# A nanobody against a Holophaga antibiotic biosynthesis monooxygenase

The surface this nanobody covers on its target, an antibiotic biosynthesis monooxygenase from Holophaga, consists of a helical stretch, a strand and the loop between them. All structures here are computed, and every gain or loss is likewise an estimate rather than a measurement.

Target sequence: MIAIVANLHARPGEAPGLEAALRTMVRESCQEPGTLAYGFCREGDAFVVTEYYADESACKAHSEGPALKAFFGKAAPLLADAPVIFQAPLVDGFGFGAPKAH

Starting nanobody: QVQLQESGGGLVQAGGSLRLSCAASGSIFERMKVDWDRQAPGKQRELVATIKSGGGIKYADSVKGRFTISRDNAKNTVYLQMNSLKPEDTAVYYCNAIVRISDNIYALYWGQGTQVTVSS

The predicted pose of the binder on its target:
């Protein structure tokens, strides 16, 4: 299982547009078989995205997928800084195997 | 543009050539993995070519033998040389970059795109 935490920062006034793009990303990621969870939080212009993938193959499928590429096309002019991504194998956790499949 | 600037797009006749450029800041350039993507009207964005910081290169099957990706560290620029252009190569071309900060942390960069139009 692979975990990702992405930190995004909107330009002043652009946070609503970035939120809309992320809401689309949530809907599209829900359709990806190997994407176990995908959600985000917002505080002002700061966004944190949390993502969980079944394995490295599923993570690669998402990162090379058309939904993420389309997202960056919409989001690029809205961002103040480069997103910073933490990615690692999950060491321990629970709750990843059920909700979107049901 | 927040991170990257593409240039070199334009109108060209079929069989012609163009060279796209993707310029980045010098402090991060040498660590960049750079992808060129494209999006044609009504189609999904697709990977065209990749160049890793260590020089490893990959192409989409549709462009192999016609397109060449290269890196000029002195100019902090990645190029996409596009030869033998076809009308189906018409798209907005985007450069995207990944900069590895540590084993588990990286930053993402992208450009706004440059239009390439190939007339028959």
């Amino acid at each position: 299982m692979i975990a990702i935490v992405a930190n995004l920062h909107a330009r002043p006034g652009e946070a609503p547009g970035l939120e809309a793009a992320l809401r689309t990303m949530v809907r599209e990621s829900c359709q990806e078989p190997g994407t176990l969870a995908y959600g985000f939080c917002r505080e002002g212009d700061a966004f944190v995205v949390t993502e969980y993938y079944a394995d490295e193959s599923a993570c690669k499928a998402h990162s090379e997928g058309p939904a993420l590429k389309a997202f960056f096309g919409k989001a690029a002019p809205l961002l103040a800084d480069a997103p910073v991504i933490f990615q690692a194998p999950l060491v321990d956790g629970f709750g990843f195997g059920a909700p979107k499949a049901h | 543009q927040v991170q990257l600037q593409e240039s070199g797009g334009g109108l060209v006749q079929a069989g012609g050539s163009l060279r796209l450029s993707c310029a980045a800041s010098g402090s991060i350039f040498e660590r960049m993995k750079v992808d060129w993507d494209r999006q044609a009207p009504g189609k999904q964005r697709e990977l065209v070519a990749t160049i890793k910081s260590g020089g490893g290169i990959k192409y989409a099957d549709s462009v192999k033998g016609r397109f060449t990706i290269s890196r000029d560290n002195a100019k902090n620029t990645v190029y996409l040389q596009m030869n033998s252009l076809k009308p189906e190569d018409t798209a907005v071309y985007y450069c995207n970059a990944i900069v590895r900060i540590s084993d588990n942390i990286y930053a993402l960069y992208w450009g706004q795109g440059t239009q390439v139009t190939v007339s028959s």

Numbering runs sequentially along each chain, without an antibody scheme. In the starting model, the binder's CDR3 lies along the target strand, where N104, Y106 and L108 form backbone hydrogen bonds with target Q87, I85 and P83, respectively. The binder's framework meets the helical side: D37 forms a salt bridge with target K69, and W110 rests against target F72, A76, L79 and P83. Each trial makes several substitutions in the binder, starting from the running best.

## Trial 1: K58R + I98L + N104H + I105V

This set is predicted to bind better than the starting design. In CDR2, R58 forms a salt bridge with target E64 where lysine had no steady partner, though it also sits near the positive target K60. In CDR3, H104 keeps the asparagine's hydrogen bonds to target Q87 and its contact with F86, and reaches A88 too. Binder L98 and V105 only graze the strand, and L108 loses contact with target I85. The salt bridge and broader histidine contact are plausible contributors, though neither is tested alone. All four substitutions carry forward.

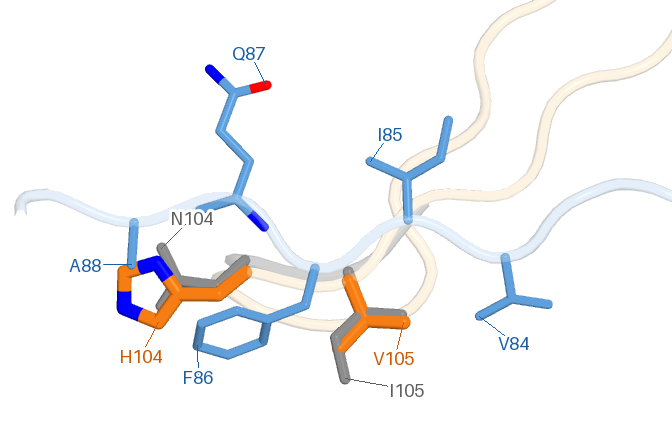
N104H and I105V beside target V84 through A88, with old side chains gray, new ones orange and target residues blue. Dashes in these pictures mark polar contacts in a single prediction; some don't hold up in repeat predictions, and the text doesn't count them.

## Trial 2: H104W + Y106I + A107K

The prediction is a large loss, and the variant cannot be placed reliably on the target. Binder H104 and Y106 had both hydrogen-bonded to the strand. A bulky tryptophan or a branched isoleucine may disturb that pairing, but there are no dependable new contacts to check. The running best stands.

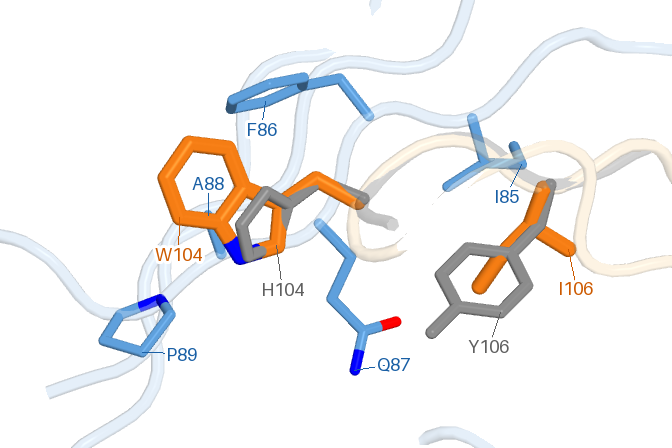
H104W and Y106I with target I85 through P89.

## Trial 3: G54D + G56S + D103E + V105T

These substitutions come out far behind in the prediction and are dropped. The binder shifts, its R45 leaves target K69, and T105 lacks the valine's light touch on the strand. Binder positions 54, 56 and 103 have no steady contact before or after. Replacing a glycine could restrict CDR2's shape, but the contacts do not identify a cause.

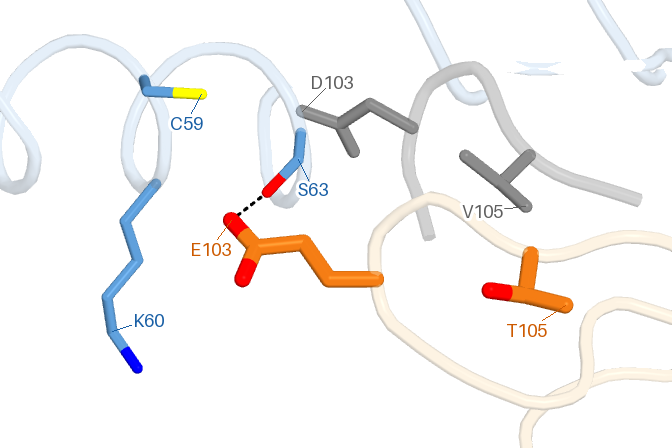
V105T and D103E with target C59, K60 and S63, the old binder overlaid on the new pose.

## Trial 4: D35N + L98Y + L108V + Y109I

Binding is predicted to be worse. Neutralizing D35 in CDR1 removes its salt bridge with target K69. The shorter V108 keeps the backbone bond to target P83 but no longer reaches F72, while I109 only brushes target A82, which tyrosine lay against. A faint contact between binder Y98 and target F72 apparently does little to compensate. None is kept.

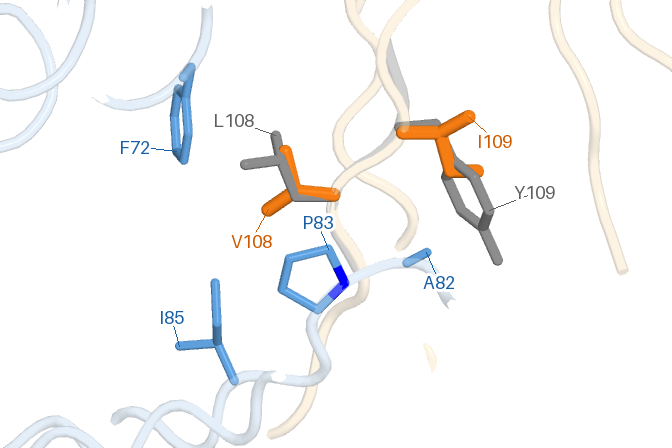
L108V and Y109I with target F72, A82, P83 and I85.

## Trial 5: D35N + L98A + A107R

The result is a predicted loss. Binder R107 does add contacts, lying against target V84 and hydrogen-bonding to the backbone of A82, and its neighbors Y106 and L108 engage the strand more closely. However, N35 again lacks the salt bridge to target K69, A98 loses a light touch on target I85, and binder W110 leaves target A76 and L79. The added strand contacts seem not to repay these losses, and the running best stays.

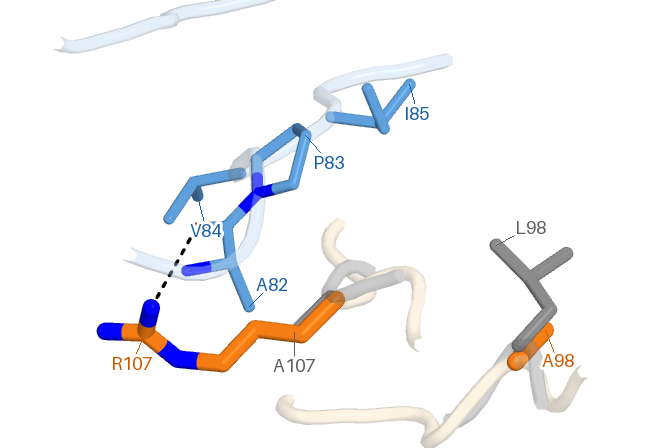
A107R and L98A with target A82 through I85.

## Trial 6: H104P + V105Y + Y106Q

This combination is predicted to impair binding greatly and is set aside. Proline has no backbone NH to donate, and P104 loses the hydrogen bonds to target Q87 and the contact with A88, retaining only F86. Binder Y105 now leans on target V84 and F86, and Q106 preserves the backbone bond to target I85. Extra side-chain contact appears a poor exchange for broken strand pairing.

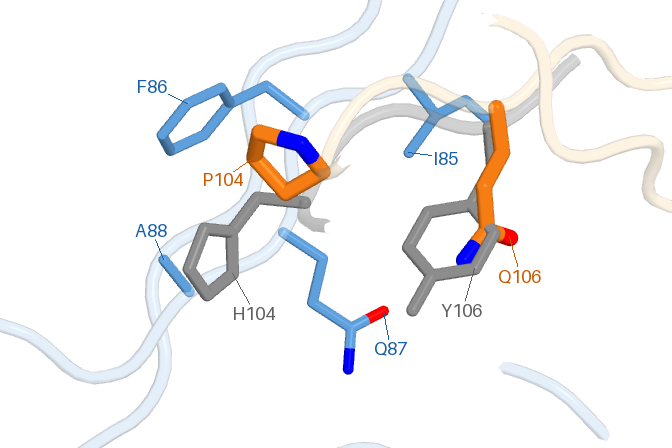
H104P and Y106Q with target I85 through A88.

## Trial 7: I28V + K52Y + S53A

The variant comes out ahead in the prediction. Binder K52, in CDR2, had placed a positive charge close to target K60. Tyrosine removes that likely repulsion, rests against K60 and hydrogen-bonds to both K60 and target E64. Binder positions 28 and 53 have no steady contact in either form, so Y52 is the likeliest contributor, although it is not isolated. This becomes the running best.

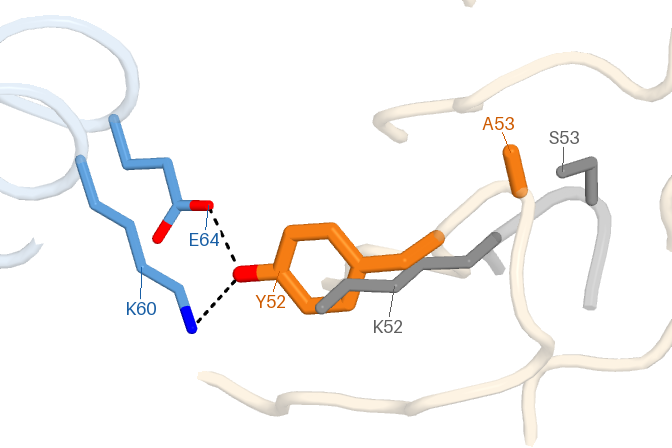
K52Y and S53A with target K60 and E64.

## Trial 8: Y52F + L98I + Y106H

A large predicted loss follows. Without the hydroxyl, binder F52 holds neither target K60 nor E64. Binder D35 also loses its salt bridge to target K69, and L47 leaves target E64 and K69. On the strand, binder I98 stops grazing target I85, while H106 keeps its backbone bond but moves its side-chain contact from target Q87 to I85. The hydroxyl may help seat the helical side of the interface. The running best is unchanged.

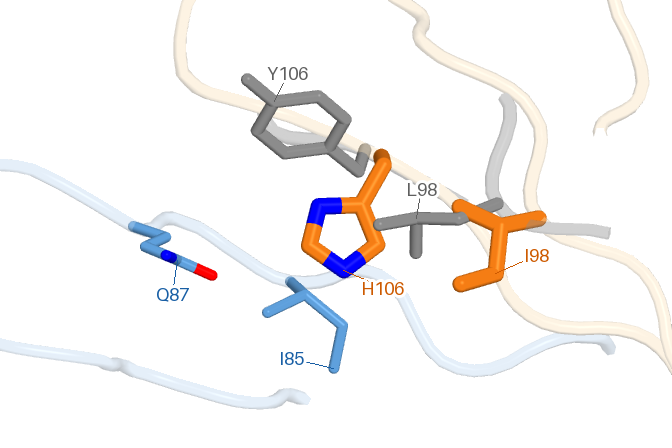
Y106H and L98I with target I85 and Q87.

## Trial 9: R58S + H104F + Y109K

Here binding is predicted to be far worse, with no trustworthy placement. Serine cannot replace binder R58's salt bridge to target E64, phenylalanine removes the polar character of H104, and lysine replaces the ring that lay against target A82. Any of these could matter, and all are discarded.

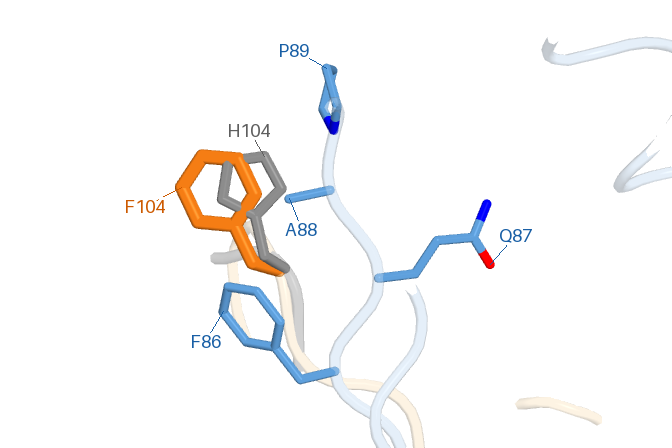
H104F with target F86 through P89.

## Trial 10: H104Q + Y106V + A107R

The variant falls far behind in the prediction and is not kept. Its position on the target is uncertain. As in trial 2, the substitutions alter binder residues paired with target Q87 and I85, along with one that grazed P83. A polar side chain at binder position 104 is evidently not enough in this combination.

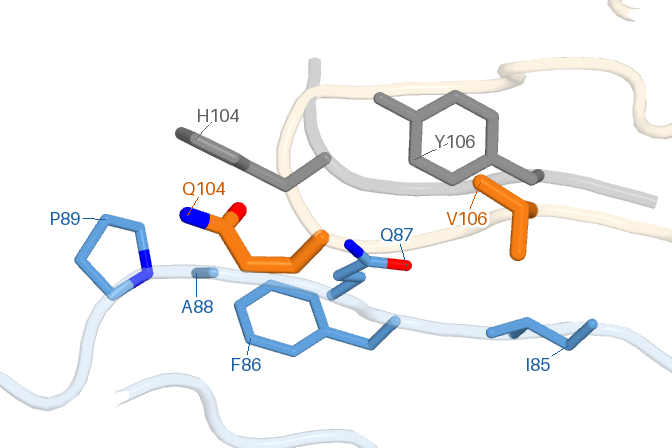
H104Q and Y106V with target I85 through P89, the variant overlaid on the earlier design's pose.

## Trial 11: D35K + N96D + Y106R

The predicted loss is large. D35K puts a positive charge where an acid paired with target K69, and D96 loses the asparagine's faint contact with that lysine. The binder shifts, and its D37 salt bridge to K69 breaks too. Binder R106 lies against target I85 and hydrogen-bonds to Q87, but this seems unable to offset the charge reversal. The running best remains.

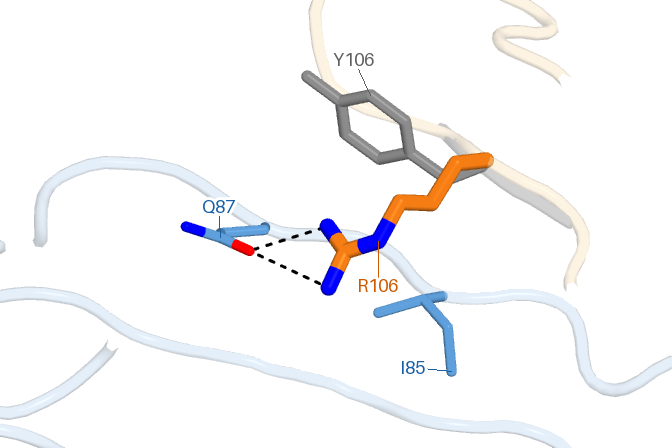
Y106R with target I85 and Q87.

## Trial 12: R31I + G54D + D103E

Together these are predicted to improve binding, and they carry forward. None of the positions touches the target steadily, before or after. Elsewhere, binder Q44 gains contact with target A70 and K33 approaches the like-charged target K69, while binder R45 leaves K69 and Y52 loses its hydrogen bond to target K60. These contacts do not explain the gain. G54D and D103E also appeared in trial 3, so that loss more likely involves G56S or V105T.

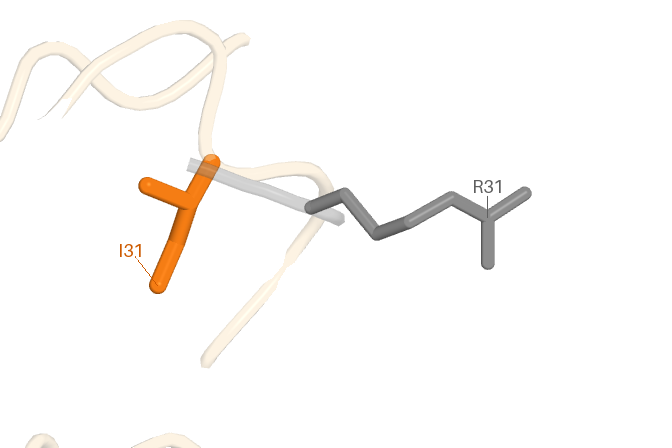
R31I, with no target residue close enough to be drawn.

## Trial 13: F29G + V34N + G56S

The prediction puts this variant far behind, without a dependable binding position. None of the original residues contacts the target steadily. Removing hydrophobic side chains from CDR1 may undermine the binder's own structure, and G56S recurs from trial 3, but the cause is unresolved. The set is dropped.

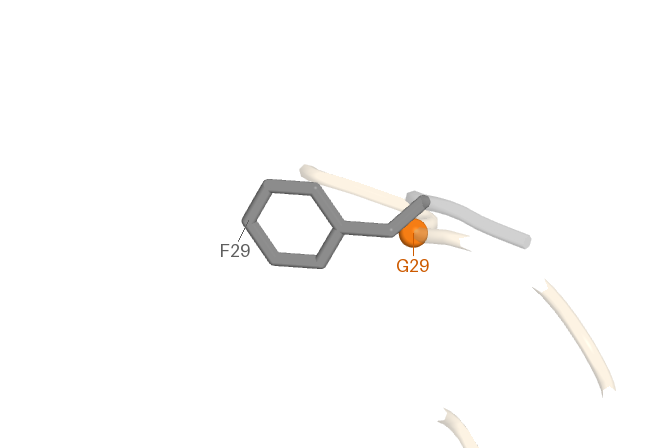
F29G, with the variant overlaid on the earlier design's pose and no target residue close enough to be drawn.

## Trial 14: Y52V + L108P + Y109W

This design is predicted to bind much worse and is not adopted. Binder V52 loses target K60 and E64. P108 touches target P83 and I85 but gives up F72 and the backbone bond to P83, as expected of a residue without an NH. Binder W109 still meets target A82. The binder shifts and its D35 loses target K69, suggesting that both sides of the interface loosen.

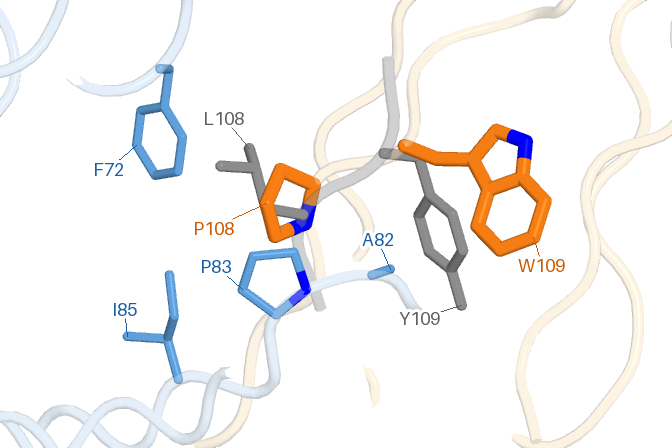
L108P and Y109W with target F72, A82, P83 and I85.

## Trial 15: Y52P + R58Y + V105L + L108T

A steep predicted loss leaves the running best in place. No reliable complex emerges. The substitutions remove the CDR2 side chains that bonded to target E64 and put a small polar residue where leucine met target F72, either of which could be costly.

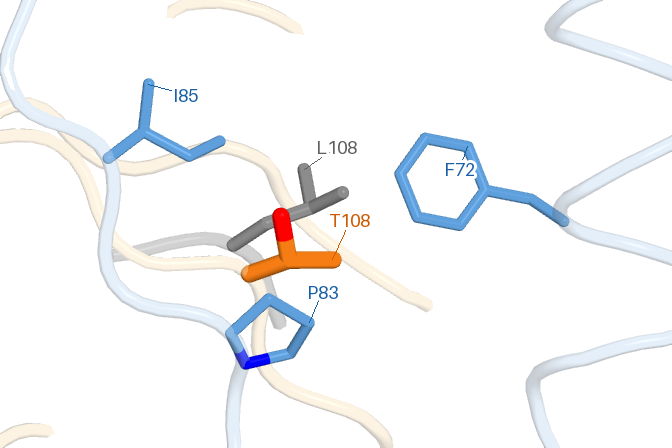
L108T with target F72, P83 and I85.

## Trial 16: K33L + Y106W + L108V + Y109L

These come out well behind in the prediction, a large loss with no settled placement. K33L should relieve repulsion from target K69, but any benefit is hidden by simultaneous changes to the CDR3 residues that met target Q87, F72 and A82. Nothing carries forward.

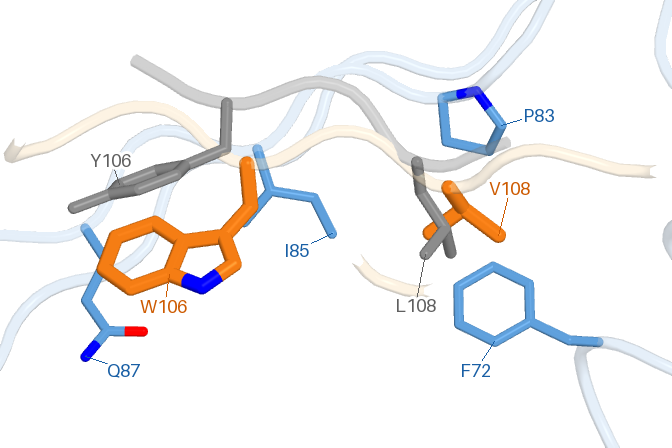
L108V and Y106W with target F72, P83, I85 and Q87.

## Trial 17: D35K + Y52L + Y106G

Predicted binding is heavily impaired, and the variant is discarded. Its placement is unreliable, so only the old contacts guide interpretation. The substitutions reverse the charge facing target K69, remove the hydroxyl bonded to target E64 and delete the ring against target Q87.

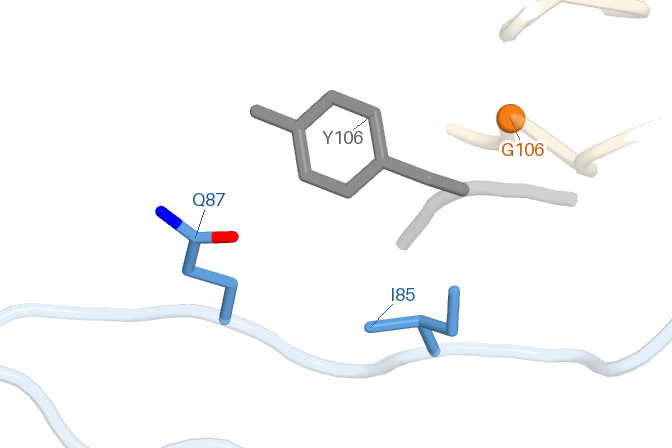
Y106G with target I85 and Q87, the variant overlaid on the earlier design's pose.

## Trial 18: H104W + Y106V + L108Y

The outcome is a large predicted loss, again without a credible placement. All three positions formed backbone bonds with the target. These side chains permit such bonds in principle, so their size or shape may be the obstacle. The running best holds.

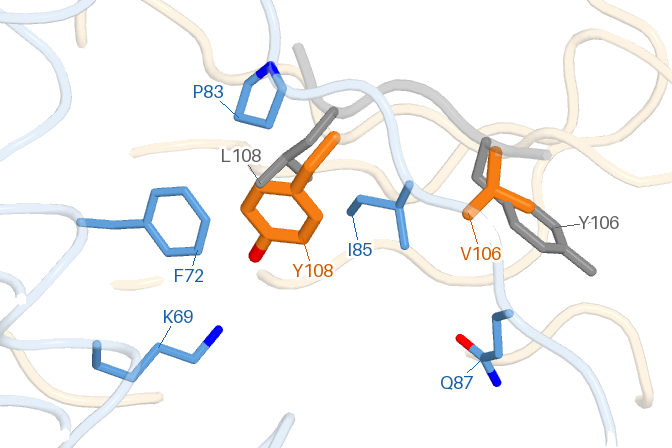
L108Y and Y106V with target K69, F72, P83, I85 and Q87.

## The final design

The overall best comes from trial 12 and includes the substitutions from trials 1 and 7. It is predicted to bind far better than the start, and its interface is modelled with confidence.

Final nanobody: QVQLQESGGGLVQAGGSLRLSCAASGSVFEIMKVDWDRQAPGKQRELVATIYADGGIRYADSVKGRFTISRDNAKNTVYLQMNSLKPEDTAVYYCNALVRISEHVYALYWGQGTQVTVSS

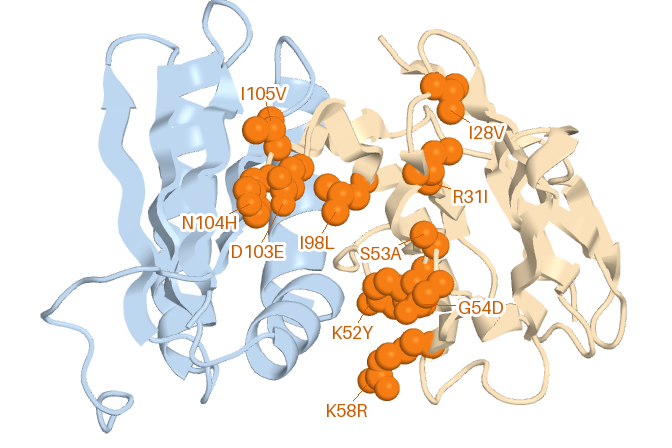
The final complex, with the target pale blue, the binder pale orange and side chains that differ from the start as orange spheres.

## What this target wants from a binder

Along the strand and adjoining loop, the predictions favor intact backbone pairing from binder positions 104, 106 and 108 to target Q87, I85 and P83. The preferred side chains are histidine at 104, against target F86 and A88, tyrosine at 106, against Q87, and leucine at 108, long enough to reach F72. Binder Y109 covers target A82, and W110, never varied, fills the hydrophobic patch around target F72, A76, L79 and P83.

On the helical side, the predictions favor complementary polar groups: acids at binder positions 35 and 37 for target K69, arginine at 58 for target E64, and tyrosine at 52, with its ring against target K60 and its hydroxyl available to E64.

They disfavor proline at the backbone-paired positions 104 and 108, a neutral or positive residue at 35, losing the tyrosine at 52 or 106, and possibly serine at 56. Because every trial combines substitutions, these preferences are inferred from recurring patterns, and none is established for a single substitution.